# Shaping a nanobody interface with NifW

The target is the nitrogenase-stabilizing/protective protein NifW from Gammaproteobacteria.

Target sequence: MEQALDYFEIGYESKFINEHRSQIVKRFNGNLILAKPDDWFAARRTLKNAYCKVQRSQFTKETRQACRGCTTCQRC

Starting nanobody, numbered sequentially along the chain: QVQLQESGGGLVQAGGSLRLSCAASGRTFSDYSMGWFRQAPGKEREFVAAISMSDGSTYDADSVKGRFAISRDNAKNTVYLQMNSLKPEDTAVYYCAASELLILMKRYGLADYWGQGTQVTVSS

Predicted starting complex, target first:
């Protein structure tokens, strides 16, 4: 997974990858099957969209209130 | 950490056969695929064959279709490449590879883990 993200120039955090690996792999494989990308840009878009969707699902769960209007989430 | 160990390479006469083995050790990837690539001198690495470790589906490059067969032994976490009707143009270093993303391995030659390579030399 990480080598593919590097090849397609998609930014990622290793901790996030390790915590959500199964979910990310499943979404990558599913989106690649559906989109059937035929060039580097189409493949990059497919993978980036899948990765961002996993990220966004985690932010929706935890960060809406905690980071709003504060400099550290631990005190919100 | 996954480690891949190739074996079974060597020198063989044209028309002969070899069987390559690749054993995976370390953590188990129930959803990953294993496959073989080769690189001849002065050429780019090319996909040869892959197998899904979850359902056993196989994929072959057109250049080896009908001559090479990939198989698996999930109990040993091992894949095999049976190479028949070998030709001098099959001479290359053969690399075992493993990936969670079979489509990217097959289409783009991307894998997360690679073996050290084993030399196959086919003499005329």
């Amino acid at each position: 997974m990480e080598q593919a993200l590097d090849y397609f120039e998609i930014g990622y955090e290793s901790k996030f990858i390790n915590e959500h690996r199964s979910q990310i792999v499943k979404r990558f494989n599913g989106n690649l099957i559906l989109a059937k990308p035929d060039d580097w840009f189409a493949a990059r878009r497919t993978l980036k969209n899948a990765y961002c969707k996993v990220q966004r699902s985690q932010f929706t769960k935890e960060t809406r209130q905690a980071c709003r209007g504060c400099t550290t989430c631990q005190r919100c | 950490q996954v480690q891949l160990q190739e074996s079974g390479g060597g020198l063989v006469q044209a028309g002969g056969s070899l069987r390559l083995s690749c054993a995976a050790s370390g953590r188990t990837f129930s959803d990953y695929s294993m496959g073989w690539f080769r690189q001849a001198p002065g050429k780019e690495r090319e996909f040869v064959a892959a197998i899904s470790m979850s359902d056993g589906s196989t994929y072959d490059a057109d250049s080896v279709k009908g001559r090479f067969a990939i198989s698996r032994d999930n109990a040993k976490n091992t894949v095999y490449l049976q190479m028949n009707s070998l030709k001098p143009e099959d001479t290359a270093v053969y690399y075992c590879a493993a990936s969670e993303l079979l489509i990217l391995m097959k289409r783009y030659g991307l894998a997360d883990y690679w073996g050290q390579g084993t030399q196959v030399t086919v003499s005329s």

All structures and binding outcomes here are computed predictions, and none has been measured in an experiment.

## The hydrophobic stretch of CDR3

Step 1 makes I103→M + L110→G in the binder's CDR3. I103 rests against target L32 and I33, while L110 covers target A4, Y7 and F8. The variant is expected to be a weaker binder than the starting design, and it cannot be placed reliably on the target. Glycine removes a hydrophobic side chain and loosens the backbone, a plausible cause, although methionine may contribute.

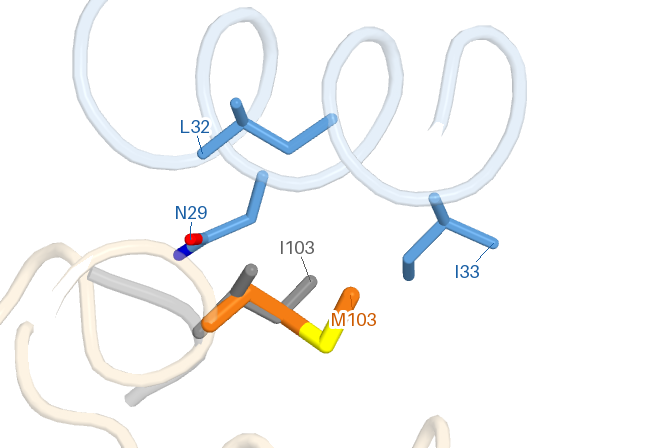
I103→M near target N29, L32 and I33, with the old side chain gray, the new one orange and target residues blue. In every panel, a dashed line is a polar contact in that particular model; the discussion ignores those that don't recur across predictions.

Step 2 makes I103→V alone, shortening the side chain beside target L32 and I33. Predicted affinity is essentially unchanged, and the starting design remains the current lead. Valine reaches both residues, so isoleucine's extra carbon seems dispensable.

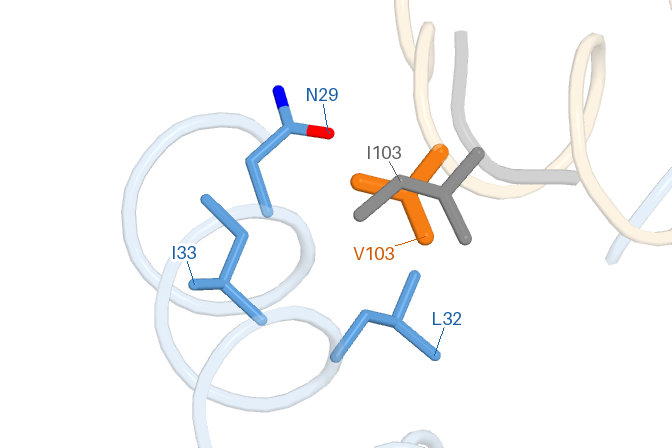
I103→V beside target N29, L32 and I33.

Step 3 combines I103→Q + L104→R. Both original residues touch target L32, with I103 also meeting target I33 and L104 meeting target F8. The pair is expected to reduce affinity sharply. No dependable binding arrangement emerges, probably because polar and charged groups are costly to bury against this oily surface.

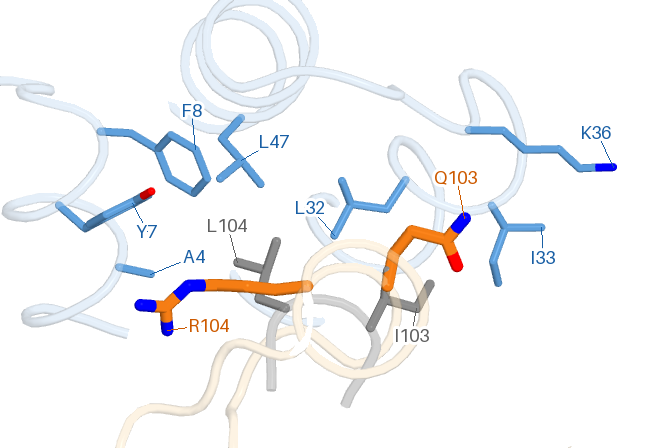
I103→Q + L104→R, with target residues including F8, L32 and I33.

Step 4 makes A111→P at a CDR3 position that only grazes target Q3. The predicted effect is positive, and this variant becomes the current lead. Proline has no persistent target contact, but binder F29 now meets target R21 and binder I103 meets target N29, while some other contacts disappear. Proline restricts backbone rotation, so it may help by holding the loop in a suitable shape.

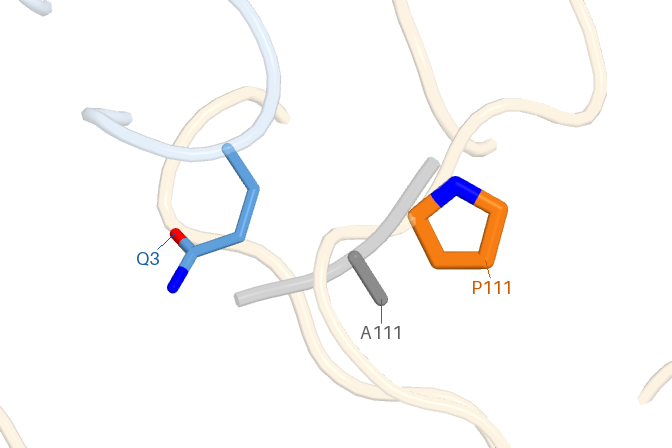
A111→P near target Q3.

## CDR3 against the target's helices

Step 5 introduces L101→T + R107→Y. L101 lies against target V25 and F28, whereas R107 merely brushes target L32, I33 and K36. By the model, the variant is far less likely to bind than the current lead. Its position on the target is uncertain, so contacts cannot show which edit is responsible.

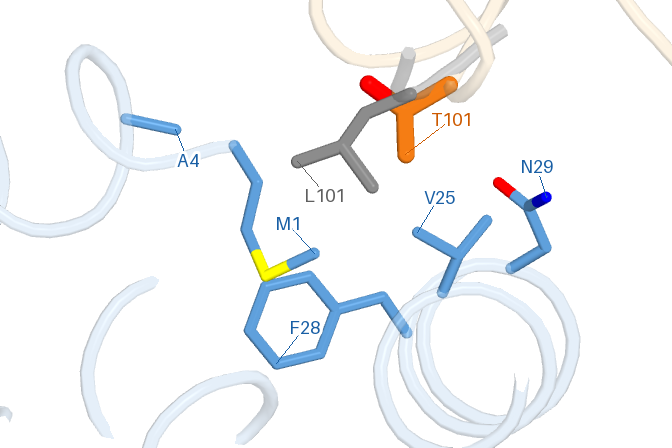
L101→T near target V25, F28 and N29.

Step 6 pairs R107→Y + L110→F, changing the same lightly engaged arginine and the leucine against target Y7 and F8. A much weaker binder is expected. The nanobody shifts, F110 retains only target Y7, and Y107 skims target F8, P37 and D38. The rigid rings may fit poorly where more flexible side chains sat.

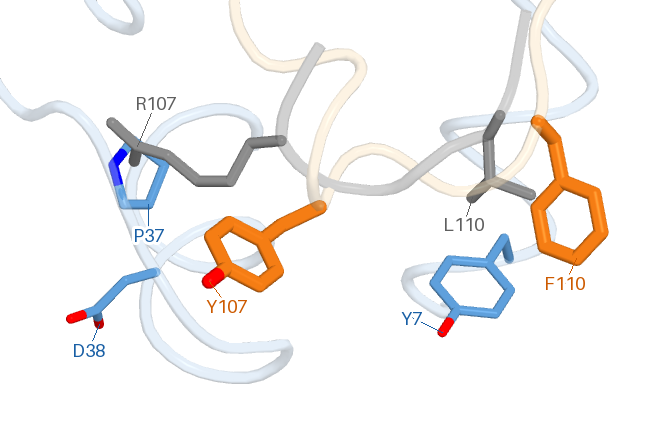
R107→Y + L110→F near target Y7, P37 and D38, with the old binder laid onto the new pose.

Step 7 makes L101→V alone, at the contact with target V25 and F28. The predicted effect is strongly negative. Valine still touches both, but binder L104 loses target F8 and binder Y113 loses a hydrogen bond to target Q3. A shorter side chain that branches closer to the backbone may seat the loop differently.

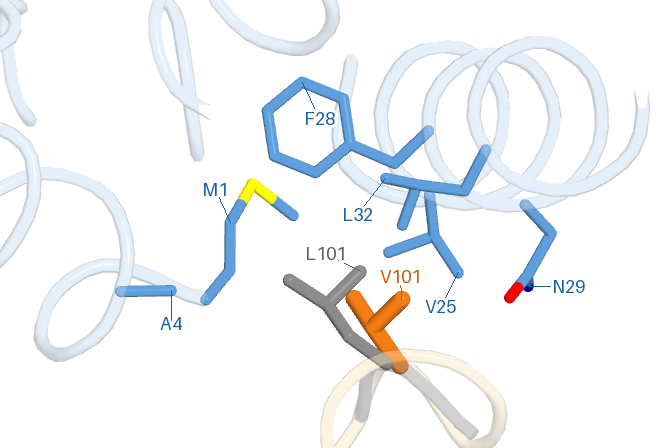
L101→V with target residues including V25, F28 and L32.

Step 8 makes L102→S + D112→Q. L102 has only a glancing contact with target N29, while D112 hydrogen-bonds to the backbone of target M1 and leans on target Q3. These edits are expected to reduce affinity greatly, and the model finds no convincing complex. Losing the aspartate's hydrogen bond is one possible reason, though L102 could also support the loop.

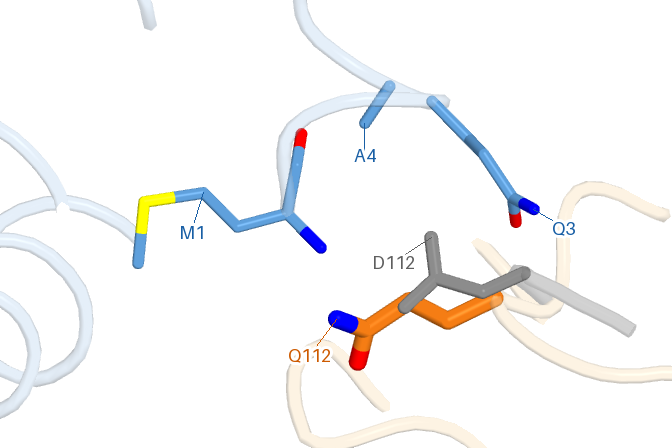
D112→Q near target M1, Q3 and A4.

Step 9 makes I103→S + L104→P. In the current lead, I103 touches target N29, L32 and I33 and has a backbone hydrogen bond with that asparagine, while L104 touches target F8 and L32. The model rates binding as far less likely and gives no reliable placement. Serine removes hydrophobic bulk and proline removes a backbone NH, so both packing and loop shape may suffer.

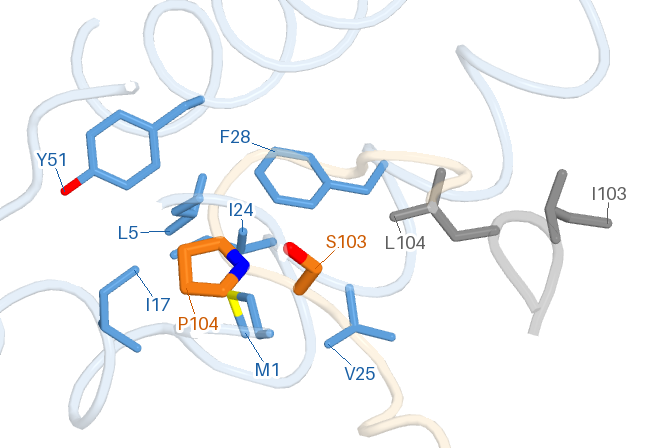
I103→S + L104→P laid onto the earlier design's pose, with target residues including I24, V25 and F28.

Step 10 makes L101→F, enlarging the side chain against target V25 and F28. The variant is expected to be a much weaker binder. Phenylalanine keeps both contacts and adds target M1, but binder F29 and E100 no longer nestle against target R21. Together with the valine result, this suggests that the site selects for leucine's shape as well as its hydrophobicity.

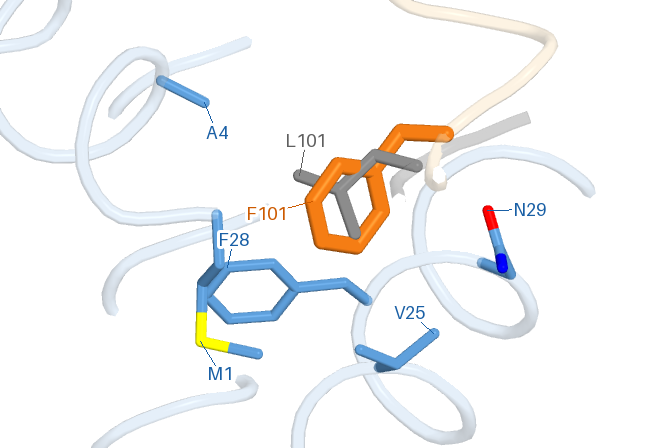
L101→F near target M1, V25 and F28.

## The target's P37 loop and N-terminus

Step 11 combines I103→Y + Y108→F. I103 sits against target N29, L32 and I33, and Y108 touches target P37 and hydrogen-bonds to its backbone. The pair is expected to enhance affinity and joins A111→P in the current lead. The nanobody settles differently, with Y103 touching target L32 and P37 and now supplying a hydrogen bond to the P37 backbone. F108 spreads across target P37, D38, D39 and A43. The rings may cover this loop better together, but neither edit can be credited alone.

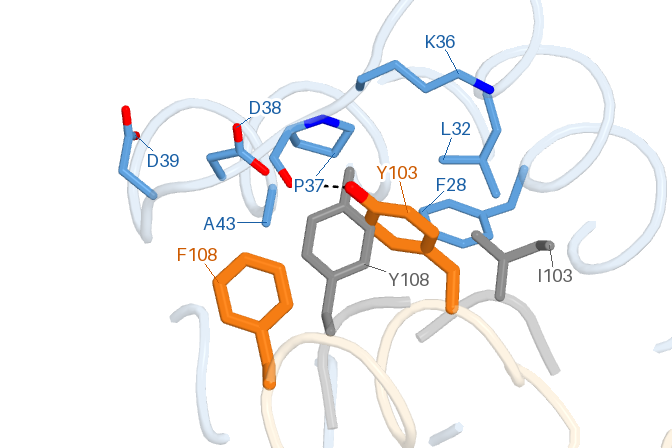
I103→Y + Y108→F with target residues including L32, P37, D38, D39 and A43.

Step 12 makes D112→Y. The aspartate hydrogen-bonds to the backbone of target M1 and, through its own backbone, to target Q3. The predicted effect is large and negative. Tyrosine lies against target E2 and Q3 and hydrogen-bonds to E2, but both original bonds are gone. A compact carboxylate seems better suited to anchoring the target's N-terminus.

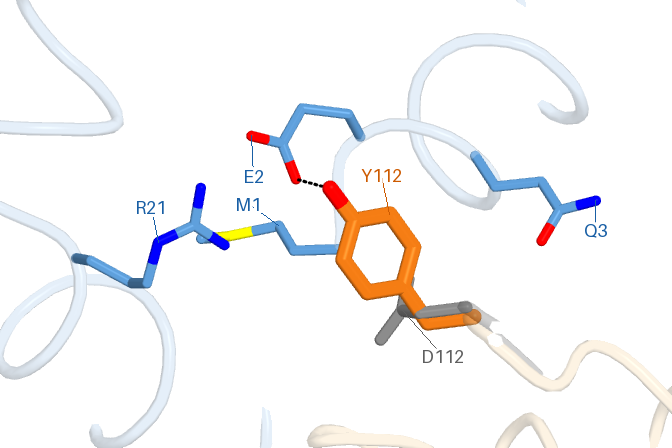
D112→Y near target M1, E2, Q3 and R21.

Step 13 makes F108→I + D112→E, altering the ring against target P37, D38, D39 and A43 and the aspartate bonded to target M1 and Q3. By the model, binding becomes much less likely, with no trustworthy arrangement of the complex. Glutamate keeps the charge but may overreach, and isoleucine lacks the ring's broad face. Either could account for the result.

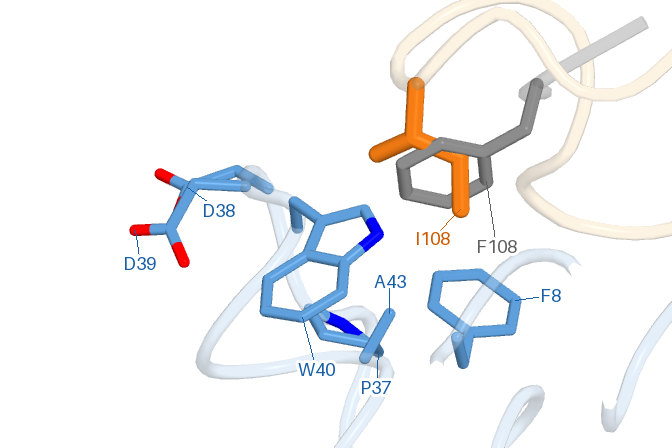
F108→I with target residues including F8, P37, D39 and A43.

## CDR1, CDR2 and the CDR3 contacts

Step 14 makes F29→N + D55→G. Binder F29, in CDR1, touches target R21, while binder D55, in CDR2, has no lasting target contact. The variant is expected to be a stronger binder, and both edits enter the current lead. Neither new residue consistently touches the target. Binder E100 gains contact with target V25 and a backbone hydrogen bond to target N29, and binder Y103 bonds to the backbone of target K36. The same gains appeared in step 12, however, so contacts alone do not explain the improvement.

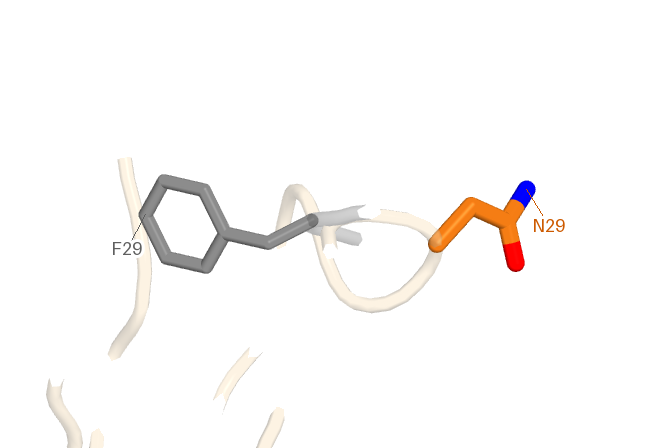
F29→N, with the old binder laid onto the new pose and no target residue close enough to draw.

Step 15 makes R27→Q + L101→H. R27, in CDR1, makes no regular contact with the target, and L101 rests on target F28. The edits are expected to reduce affinity. Q27 stays unengaged, while H101 touches target M1, V25 and F28 and hydrogen-bonds to target N29. These additions may not repay the cost of burying a polar ring, although the CDR1 edit could also matter.

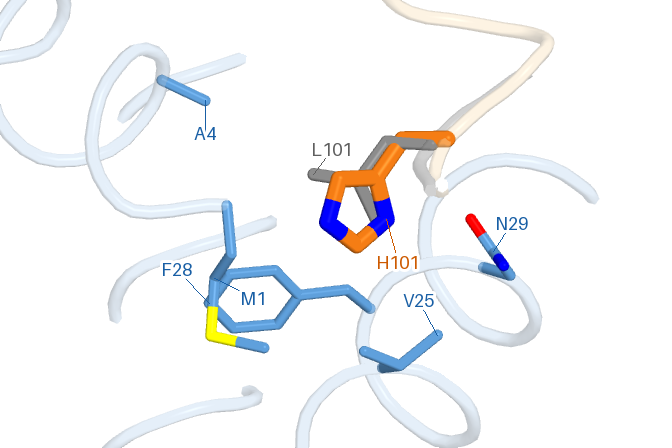
L101→H near target M1, V25, F28 and N29.

Step 16 makes L101→T + L110→E, replacing the leucine against target F28 and the one against target Y7 and F8. The predicted effect is strongly negative. T101 still meets target F28, but E110 keeps only target Y7, and binder F108 loses target P37 and D38. A carboxylate is probably a poor partner for this aromatic patch, and threonine shares the short, branched shape of the valine in step 7.

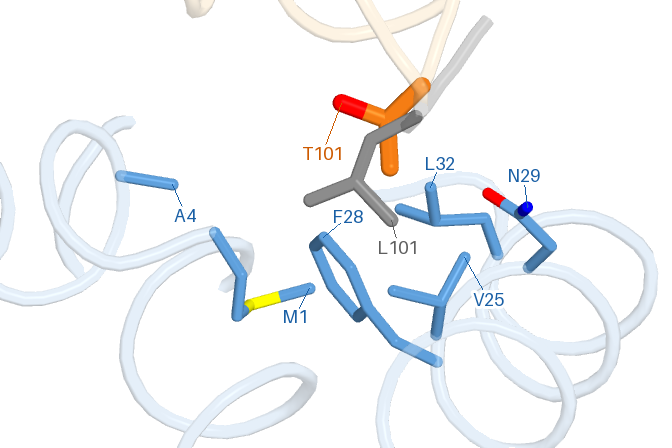
L101→T with target residues including V25, F28 and L32.

Step 17 makes Y103→L + F108→Y. Y103 touches target L32, K36 and P37 and hydrogen-bonds to the backbones of the latter two, while F108 spans target F8, P37, D38, D39 and A43. A far weaker binder is expected. L103 touches only target L32 and I33, and Y108 retains target F8 and A43 with a hydrogen bond to the D39 backbone. This resembles the starting arrangement, suggesting that the Y103 and F108 pair's hold on the target loop matters.

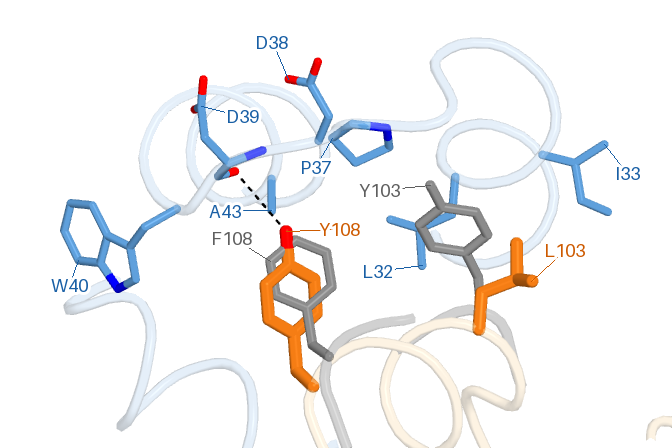
Y103→L + F108→Y with target residues including L32, I33, P37, D39 and A43.

## What the NifW surface favors

The best design comes from step 14 and carries F29→N + D55→G + I103→Y + Y108→F + A111→P. Its interface is modelled with confidence, and it is expected to be a much stronger binder than the starting nanobody.

Final sequence: QVQLQESGGGLVQAGGSLRLSCAASGRTNSDYSMGWFRQAPGKEREFVAAISMSGGSTYDADSVKGRFAISRDNAKNTVYLQMNSLKPEDTAVYYCAASELLYLMKRFGLPDYWGQGTQVTVSS

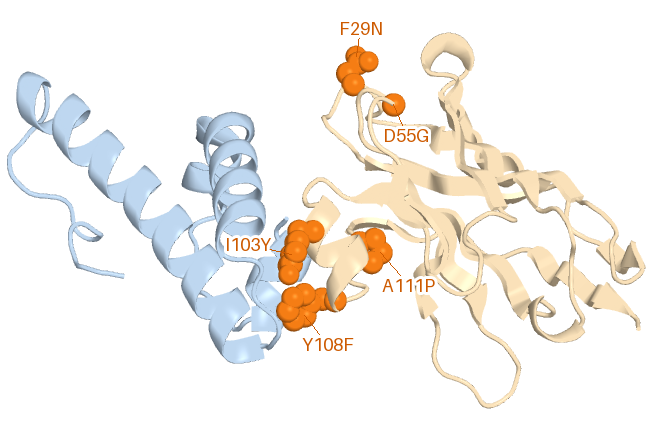
The whole final complex, with the target pale blue, the binder pale orange and side chains that differ from the start shown as orange spheres.

The predictions favor an interface carried by CDR3, with a hydrophobic center. Binder L101 meets target F28, L104 meets target F8 and L32, and L110 meets target Y7 and F8. Leucine is the preferred choice at all three, though only position 101 was changed in isolation. At the target's K36–D39 loop, the favored pair is binder Y103, which offers a ring and hydrogen bonds to the backbone, and F108, which offers a broad nonpolar face.

Polar residues secure the edges. Binder E100 forms a salt bridge with target R21, R107 hydrogen-bonds to the backbone of target D38, and D112 holds target M1 and Q3. Proline is favored at binder position 111, probably for loop shape.

The predictions argue against putting polar or charged groups in place of the central leucines, shrinking or enlarging binder L101, and replacing binder D112 with a longer or bulkier residue. An added contact is not enough to make an edit favorable, since the side chain must also fit its site and leave its neighbors well placed.